Scientist: The target is the crossover junction endodeoxyribonuclease RusA from Alteromonas: MIELELPYPPTVNHYYGQRPKGGRFIKPAGKAFRVEVKATAMERKACNYLTGLIHLEIDAFPPDNRKRDLDNINKALLDALEEAGVFKDDSQIVKLTSTKHAPIEGGKVSVRIIEANREVAA

The starting antibody Fv is: VH: QVQLVQSGAEVKKPGASVKVSCKAFGYIPDHAILHWVRQAPGQGLEWVGWIRLSDGDTNYAQKFQGRVTMTRDTSISTAYMELSRLRSDDTAVYYCARLGPYRGGGTIESYWGQGTMVTVSS VL: DIQMTQSPSSVSASVGDRVTIACRASQSVDDLLNWYQQRPGKAPQLLIYAADILHSGVPSRFSGSGSGTDFTLTINSLQPEDFATYYCQQILGGSYTFGGGTKLEIK

Here is the predicted structure of the unmutated complex.
């Protein structure tokens, strides 16, 4: 089991920008988040490029009481973990649990990655 | 606000060991990494290693492997760096530091202790 | 460990000048590159992280660029407070090695 404590992702508006001709790009806050996720994963020796099936557990602690969409948080987090080389791509995730908790100063996200070394019973 | 307070200056003879302490005041995240960085007089910064305070896991610069040991006592929020078999070229100011990765909201931590002068002379 | 090489080791410049400082990694560090400023007698202060993102409160005359192995810190229109030593630092692989530093002196 891999356990990571990560910063809370920036909001969608601070993460992505929109090109005039269509398509999206990553803003400085989004880039900083991805760099942090990669640095943290490296420090935890978690950049293992997992290719098998995985379970992912996410506990989100927002920095304040503003309304935030868990789907957007999870997308930013999964994209950053993939970019960091923790796993190959999100199709490997056969179970995803995400819980939003009460705010804490500064915010954080706790992530647990559990290898499913065989077919998950359905 | 985090504050890092280090033990006082040390004078040692070649072949001895030194143990420098670093006490943290303020909030320390569960997975906090505490770095040790040294700077010889008139010279540049040299990364010695880090310790993760939650589990005591360490990563040492290759140059210091076999001579450095980093430990912590979480009950008093204190980390230690011990350097053995001292040589005259180990004379330096030794810093403990929180060398941020990103803390969410676009803020990176960079907090340094006041430094501890270690002088190695015959 | 990844080796970081800075050039030049020192540079003399005048207030108002534009200065560039280079940093090269022995292998790719992606964007995992920080820049620090150290004034005499002080602990280092973070200027730039992730190669090109300014730390909070850092003046816009500072900028960073590069990725992979080659990185540049640029200071446009030097101010008196900018005369200091500058260090790059890589954080790939969980190690946090510094470059040798570049001392920026007033001409």
């Amino acid at each position: 089991m891999i356990e990571l404590e990560l910063p809370y992702p920036p909001t969608v508006n601070h993460y992505y920008g929109q090109r005039p001709k269509g398509g999206r790009f990553i803003k400085p806050a989004g880039k900083a988040f991805r760099v942090e996720v990669k640095a943290t994963a490296m420090e935890r020796k978690a950049c293992n490029y997992l290719t098998g099936l995985i379970h992912l557990e996410i506990d989100a602690f927002p920095p304040d009481n503003r309304k935030r969409d868990l789907d957007n948080i999870n997308k930013a987090l999964l994209d950053a973990l993939e970019e960091a080389g923790v796993f190959k791509d999100d199709s490997q995730i056969v179970k995803l649990t995400s819980t939003k908790h009460a705010p804490i100063e500064g915010g954080k996200v706790s992530v647990r990655i559990i290898e499913a070394n065989r077919e998950v019973a359905a | 606000q985090v504050q890092l307070v280090q033990s006082g200056a040390e004078v040692k003879k070649p072949g001895a060991s030194v143990k420098v302490s670093c006490k943290a005041f303020g909030y320390i995240p569960d997975h906090a990494i505490l770095h040790w960085v040294r700077q010889a007089p008139g010279q540049g910064l040299e990364w010695v290693g880090w310790i993760r305070l939650s589990d005591g896991d360490t990563n040492y610069a290759q140059k210091f492997q076999g001579r450095v040991t980093m430990t912590r006592d979480t009950s008093i929020s204190t980390a230690y760096m011990e350097l053995s078999r001292l040589r005259s070229d180990d004379t330096a100011v030794y810093y403990c530091a929180r060398l941020g990765p990103y803390r969410g909201g676009g803020t990176i931590e960079s907090y340094w202790g006041q430094g501890t002068m270690v002088t190695v002379s015959s | 460990d990844i080796q970081m090489t800075q050039s030049p080791s020192s540079v003399s410049a005048s207030v108002g000048d534009r200065v560039t400082i280079a940093c090269r990694a022995s292998q790719s560090v992606d964007d995992l590159l920080n820049w620090y400023q150290q004034r005499p007698g002080k602990a280092p202060q973070l200027l730039i992280y992730a190669a090109d993102i300014l730390h909070s409160g850092v003046p816009s005359r500072f900028s960073g660029s590069g990725s992979g192995t080659d990185f540049t810190l640029t200071i446009n229109s030097l101010q008196p407070e900018d005369f200091a030593t500058y260090y790059c630092q890589q954080i790939l692989g969980g190690s946090y090695t510094f470059g040798g530093g570049t001392k920026l002196e007033i001409k």

Where do they meet?

Colleague: Mainly along a helical stretch of the target. The light chain covers its Lys31, Ala32, Val35, Lys38 and Met42, while the heavy chain meets its Glu36, Glu43 and Arg44. All structures and effects here come from computation, not experiment. I call antibody residues heavy or light and number them sequentially along each chain, without an antibody numbering scheme.

Scientist: What happens with light L92Q? That CDR-L3 leucine rests against target Met42.

Colleague: It gives a predicted loss against the starting design. The mutant cannot be placed reliably, so its contacts are unknown, but a polar amide is probably a poor partner for methionine.

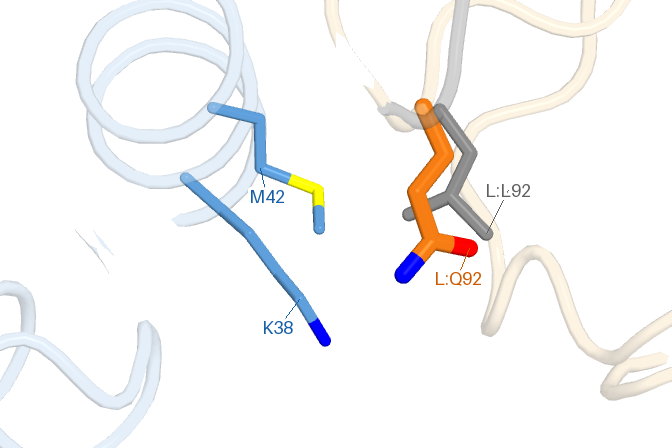
Light L92Q near target Lys38 and Met42, with the old side chain gray, the new one orange and target residues blue. Here and below, any dashes link polar atoms that lie close in one sampled model; some don't hold up in repeat predictions, and the text doesn't count them.

Scientist: And light L92W, replacing the same leucine on target Met42?

Colleague: That is a large predicted gain, and it becomes the current lead. Tryptophan keeps the contact, and its broad ring probably covers more of the methionine. The gain comes although heavy Asp57 loses its salt bridge to target Lys45 and heavy Tyr102 leaves target Phe33.

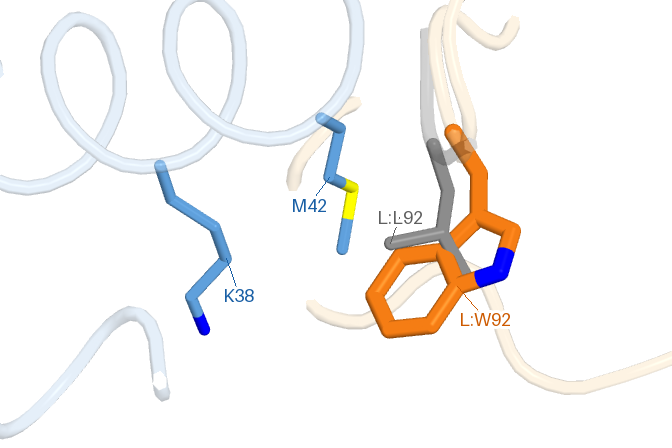
Light L92W beside target Lys38 and Met42.

Scientist: What if light W92V replaces that ring on target Met42 with valine?

Colleague: The swap is expected to reduce affinity, so tryptophan stays. Valine only grazes the methionine, and the antibody shifts. Being nonpolar seems insufficient here without enough reach.

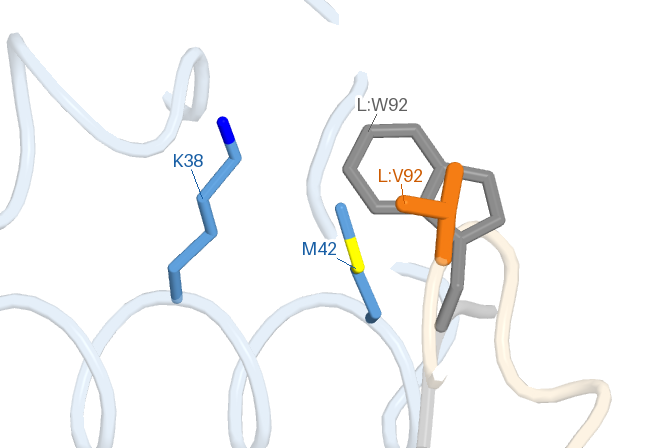
Light W92V beside target Lys38 and Met42.

Scientist: Heavy Arg52, in CDR-H2, lies against target Arg44, two positive charges together. How does heavy R52E fare?

Colleague: It is a predicted loss, and arginine is kept. Despite its opposite charge, glutamate hardly reaches target Arg44. The longer arginine's packing may outweigh the repulsion, especially with heavy Asp55 already offering a countercharge.

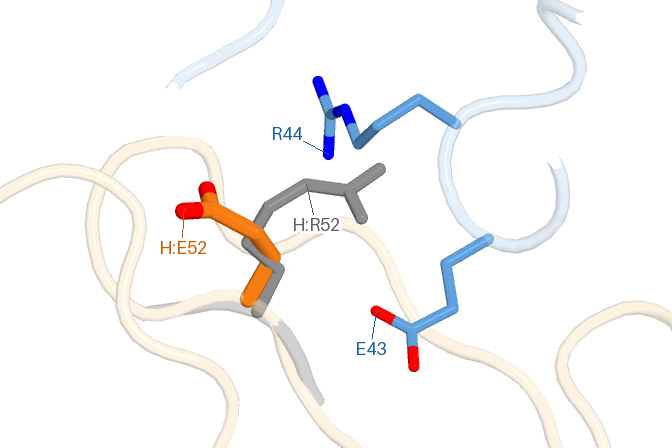
Heavy R52E with target Glu43 and Arg44.

Scientist: What about light D31E/D52S? These aspartates, in CDR-L1 and CDR-L2, both form salt bridges with target Lys31.

Colleague: Predicted affinity is about the same, so the current lead stands. Light Glu31 keeps the packing and salt bridge, while light Ser52 hydrogen bonds to the lysine. One charged partner and one polar partner apparently suffice.

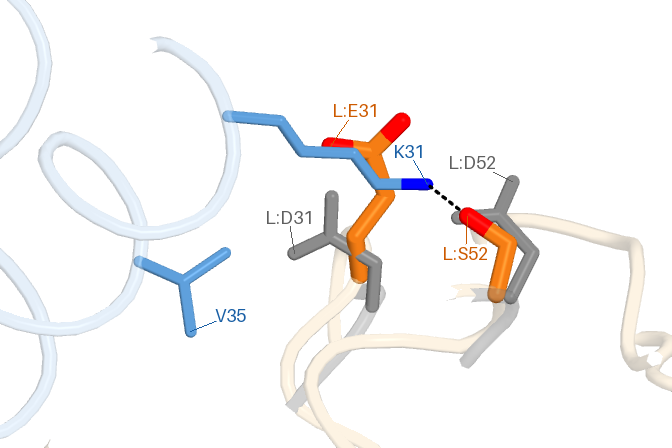
Light D31E/D52S with target Lys31 and Val35.

Scientist: Light Ile91, in CDR-L3, only brushes target Ala39. What does light I91F do?

Colleague: It is expected to enhance affinity greatly, and joins light Trp92 in the current lead. Phenylalanine settles against target Val35 and Ala39, probably filling space that isoleucine leaves open above these small nonpolar residues. Elsewhere, heavy Tyr27 gains contact with target Glu105, including a hydrogen bond to its backbone, and heavy Tyr102 regains target Phe33. Those changes may contribute.

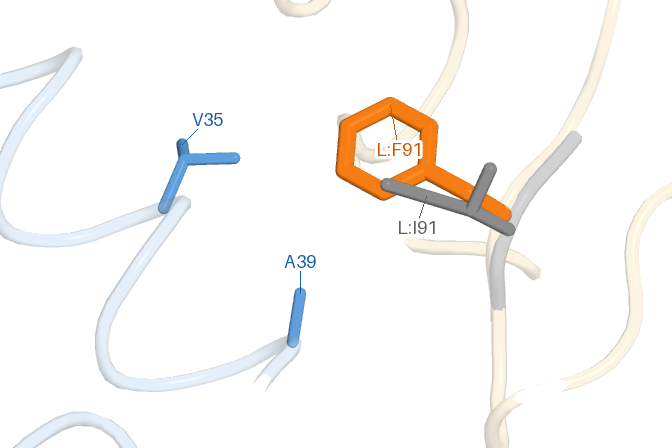
Light I91F with target Val35 and Ala39.

Scientist: And heavy G100A, at a CDR-H3 glycine with no consistent target contact?

Colleague: There is no appreciable predicted change, and glycine stays. Alanine finds no lasting partner either, which may explain the result, though the backbone hydrogen bond from heavy Tyr102 to target Glu36 disappears.

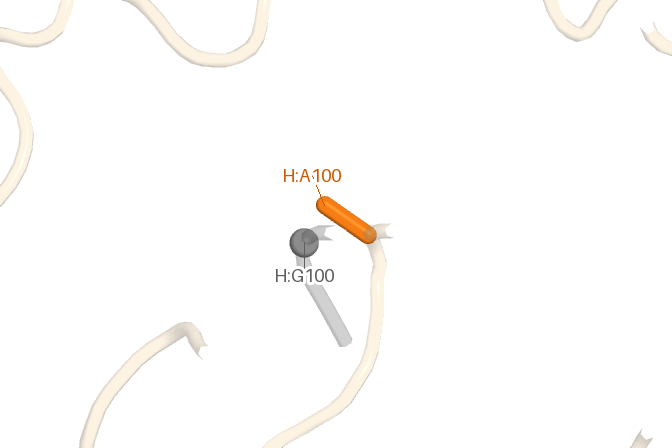
Heavy G100A, with no target residue near enough to show.

Scientist: Light D30E lengthens the CDR-L1 acid that pairs with target Lys38. What follows?

Colleague: Expected affinity holds level, and the swap is not adopted. Glutamate forms the same salt bridge, so the flexible lysine seems to accommodate either length.

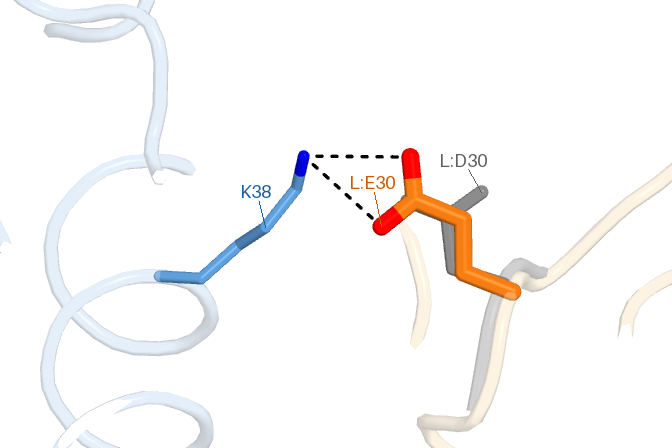
Light D30E with target Lys38.

Scientist: Take heavy P101R/light D30L. The CDR-H3 proline scarcely meets target Glu36, and the aspartate has that bridge to target Lys38.

Colleague: Together they bring a predicted gain, and both enter the current lead. Heavy Arg101 forms salt bridges with target Glu36 and Glu43 and a hydrogen bond with target Thr40. Light Leu30 trades its bridge for packing against the lysine. Three contacts vanish: heavy Arg103 with target Glu105, heavy Ile108 with target Ala32, and light Tyr49 with target Glu36. Arginine plausibly suits the acidic patch, and leucine the lysine's hydrocarbon stem, but neither swap can take the credit alone.

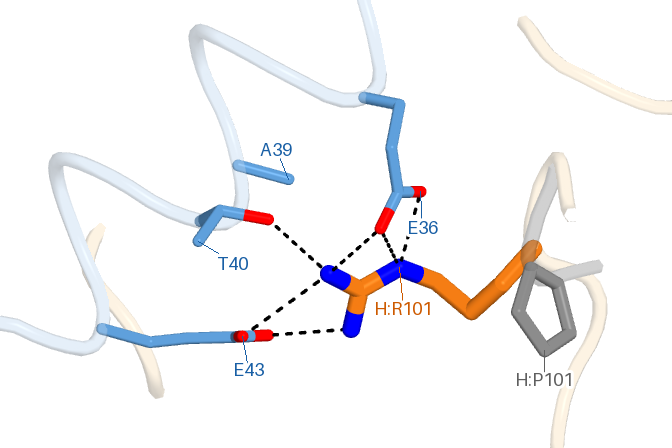
Heavy P101R with target Glu36, Ala39, Thr40 and Glu43.

Scientist: Heavy Tyr27, in CDR-H1, leans on target Glu105. How does heavy Y27N compare?

Colleague: The prediction is essentially a tie, so tyrosine remains. Asparagine hydrogen bonds to the same glutamate, perhaps making up for the lost packing.

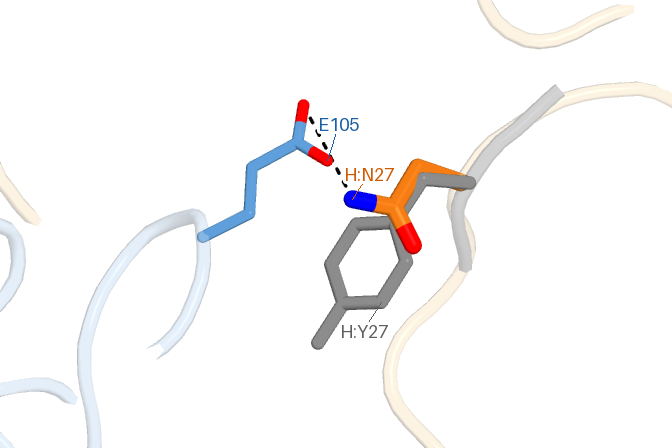
Heavy Y27N with target Glu105.

Scientist: What about heavy R101L, at the arginine linking target Glu36, Thr40 and Glu43?

Colleague: Modelled affinity hardly moves, and the current lead keeps arginine. Leucine merely skims target Glu36. Heavy His31 moves from target Glu5 to Pro7 and Glu36, heavy Tyr27 adds target Gly106, and light Asp31 stops packing against target Lys31. The new contacts may compensate, or the salt bridges may barely repay the cost of shedding water. Either way, the earlier gain cannot simply be assigned to those bridges.

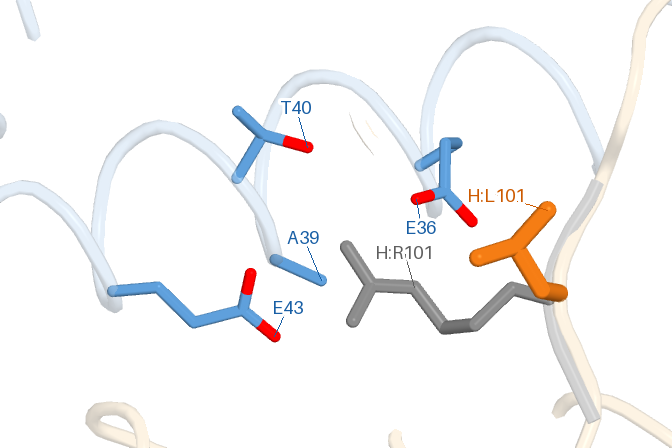
Heavy R101L with target Glu36, Ala39, Thr40 and Glu43.

Scientist: And heavy I33L/Y102G? The CDR-H1 isoleucine touches target Glu43, and the CDR-H3 tyrosine touches target Pro7, Ala32, Phe33 and Glu36.

Colleague: Neither a gain nor a loss is predicted, and the pair is set aside. Leucine keeps the isoleucine's contact. Glycine loses the ring's packing but preserves the backbone hydrogen bond to target Glu36. Heavy His31 picks up target Leu6 and Pro7, and heavy Gly105 bonds with target Tyr8, backbone to backbone, while light Asp31 loses its packing on target Lys31. Rearranged loops may offset the missing ring.

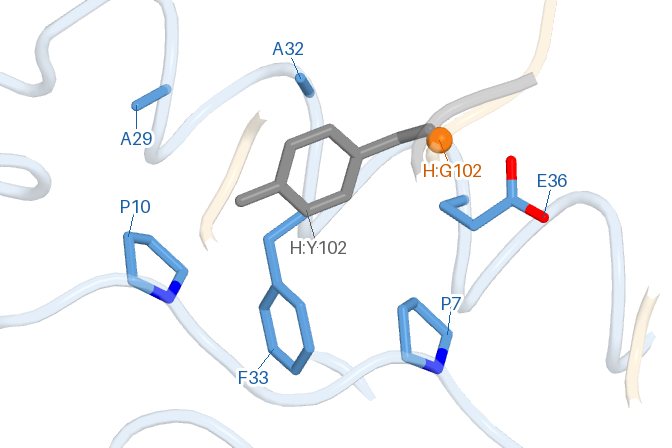
Heavy Y102G with target Pro7, Pro10, Ala29, Ala32, Phe33 and Glu36.

Scientist: In CDR-L1, light Leu30 meets target Lys38, and light Leu32 meets target Val35 and Met42. What does light L30V/L32F give?

Colleague: Much the same predicted affinity, so both leucines stay. Valine has no stable contact, whereas phenylalanine spans target Val35, Lys38, Ala39 and Met42. Light Trp92 also reaches target Lys38, and light Tyr49 leaves target Val35. The added and lost packing may cancel.

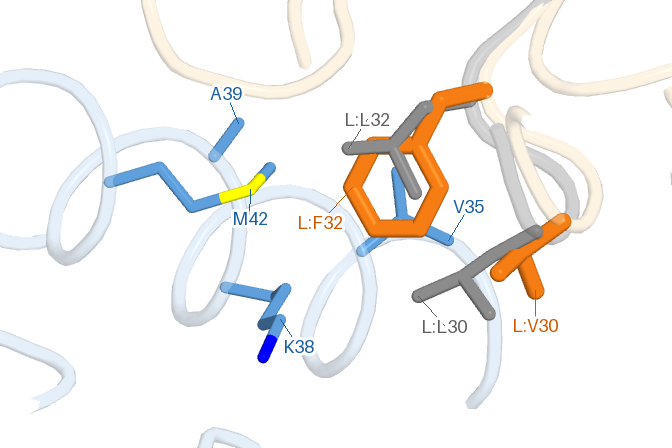
Light L30V/L32F with target Val35, Lys38, Ala39 and Met42.

Scientist: What about light D31E alone, where aspartate both packs against target Lys31 and pairs with its charge?

Colleague: This mutant is predicted to be neutral, and aspartate is retained. Glutamate keeps the packing but here lacks the salt bridge. That bridge may be dispensable while light Asp52 also pairs with the lysine.

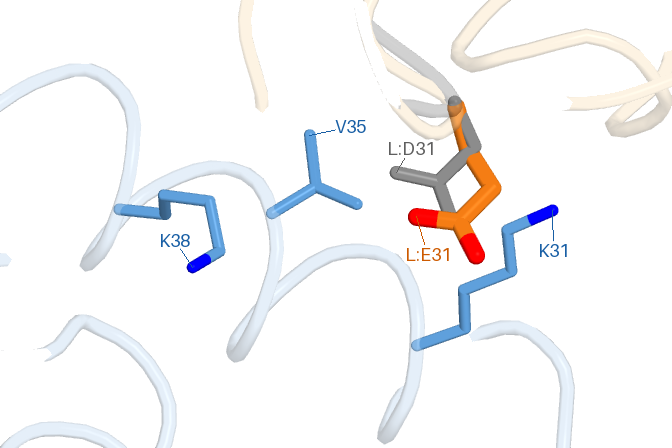
Light D31E with target Lys31, Val35 and Lys38.

Scientist: Which design ranks best overall?

Colleague: The one carrying heavy P101R and light D30L/I91F/L92W, a large predicted gain over the start, with a confidently modelled interface: VH: QVQLVQSGAEVKKPGASVKVSCKAFGYIPDHAILHWVRQAPGQGLEWVGWIRLSDGDTNYAQKFQGRVTMTRDTSISTAYMELSRLRSDDTAVYYCARLGRYRGGGTIESYWGQGTMVTVSS VL: DIQMTQSPSSVSASVGDRVTIACRASQSVLDLLNWYQQRPGKAPQLLIYAADILHSGVPSRFSGSGSGTDFTLTINSLQPEDFATYYCQQFWGGSYTFGGGTKLEIK

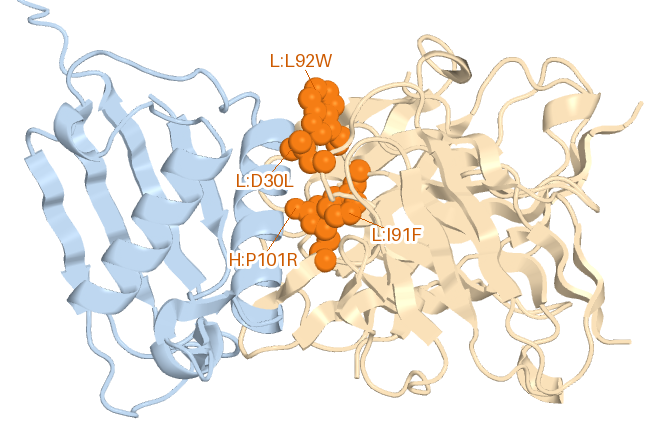
The final complex, with the target pale blue, the antibody pale orange and side chains that differ from the start as orange spheres.

Scientist: So what does this target want from a binder?

Colleague: The predictions most clearly favor aromatic side chains on its nonpolar helical face: light Phe91 over target Val35 and Ala39, and light Trp92 on target Met42. They also favor heavy Arg52 against target Arg44, and heavy Arg101 with light Leu30 as a pair, though leucine serves about equally at heavy 101. Acidic or polar partners suit target Lys31, and heavy 27, 33, 100 and 102 tolerate the swaps tried. They disfavor a polar or small side chain at light 92, and giving up packing at heavy 52 merely to match a charge.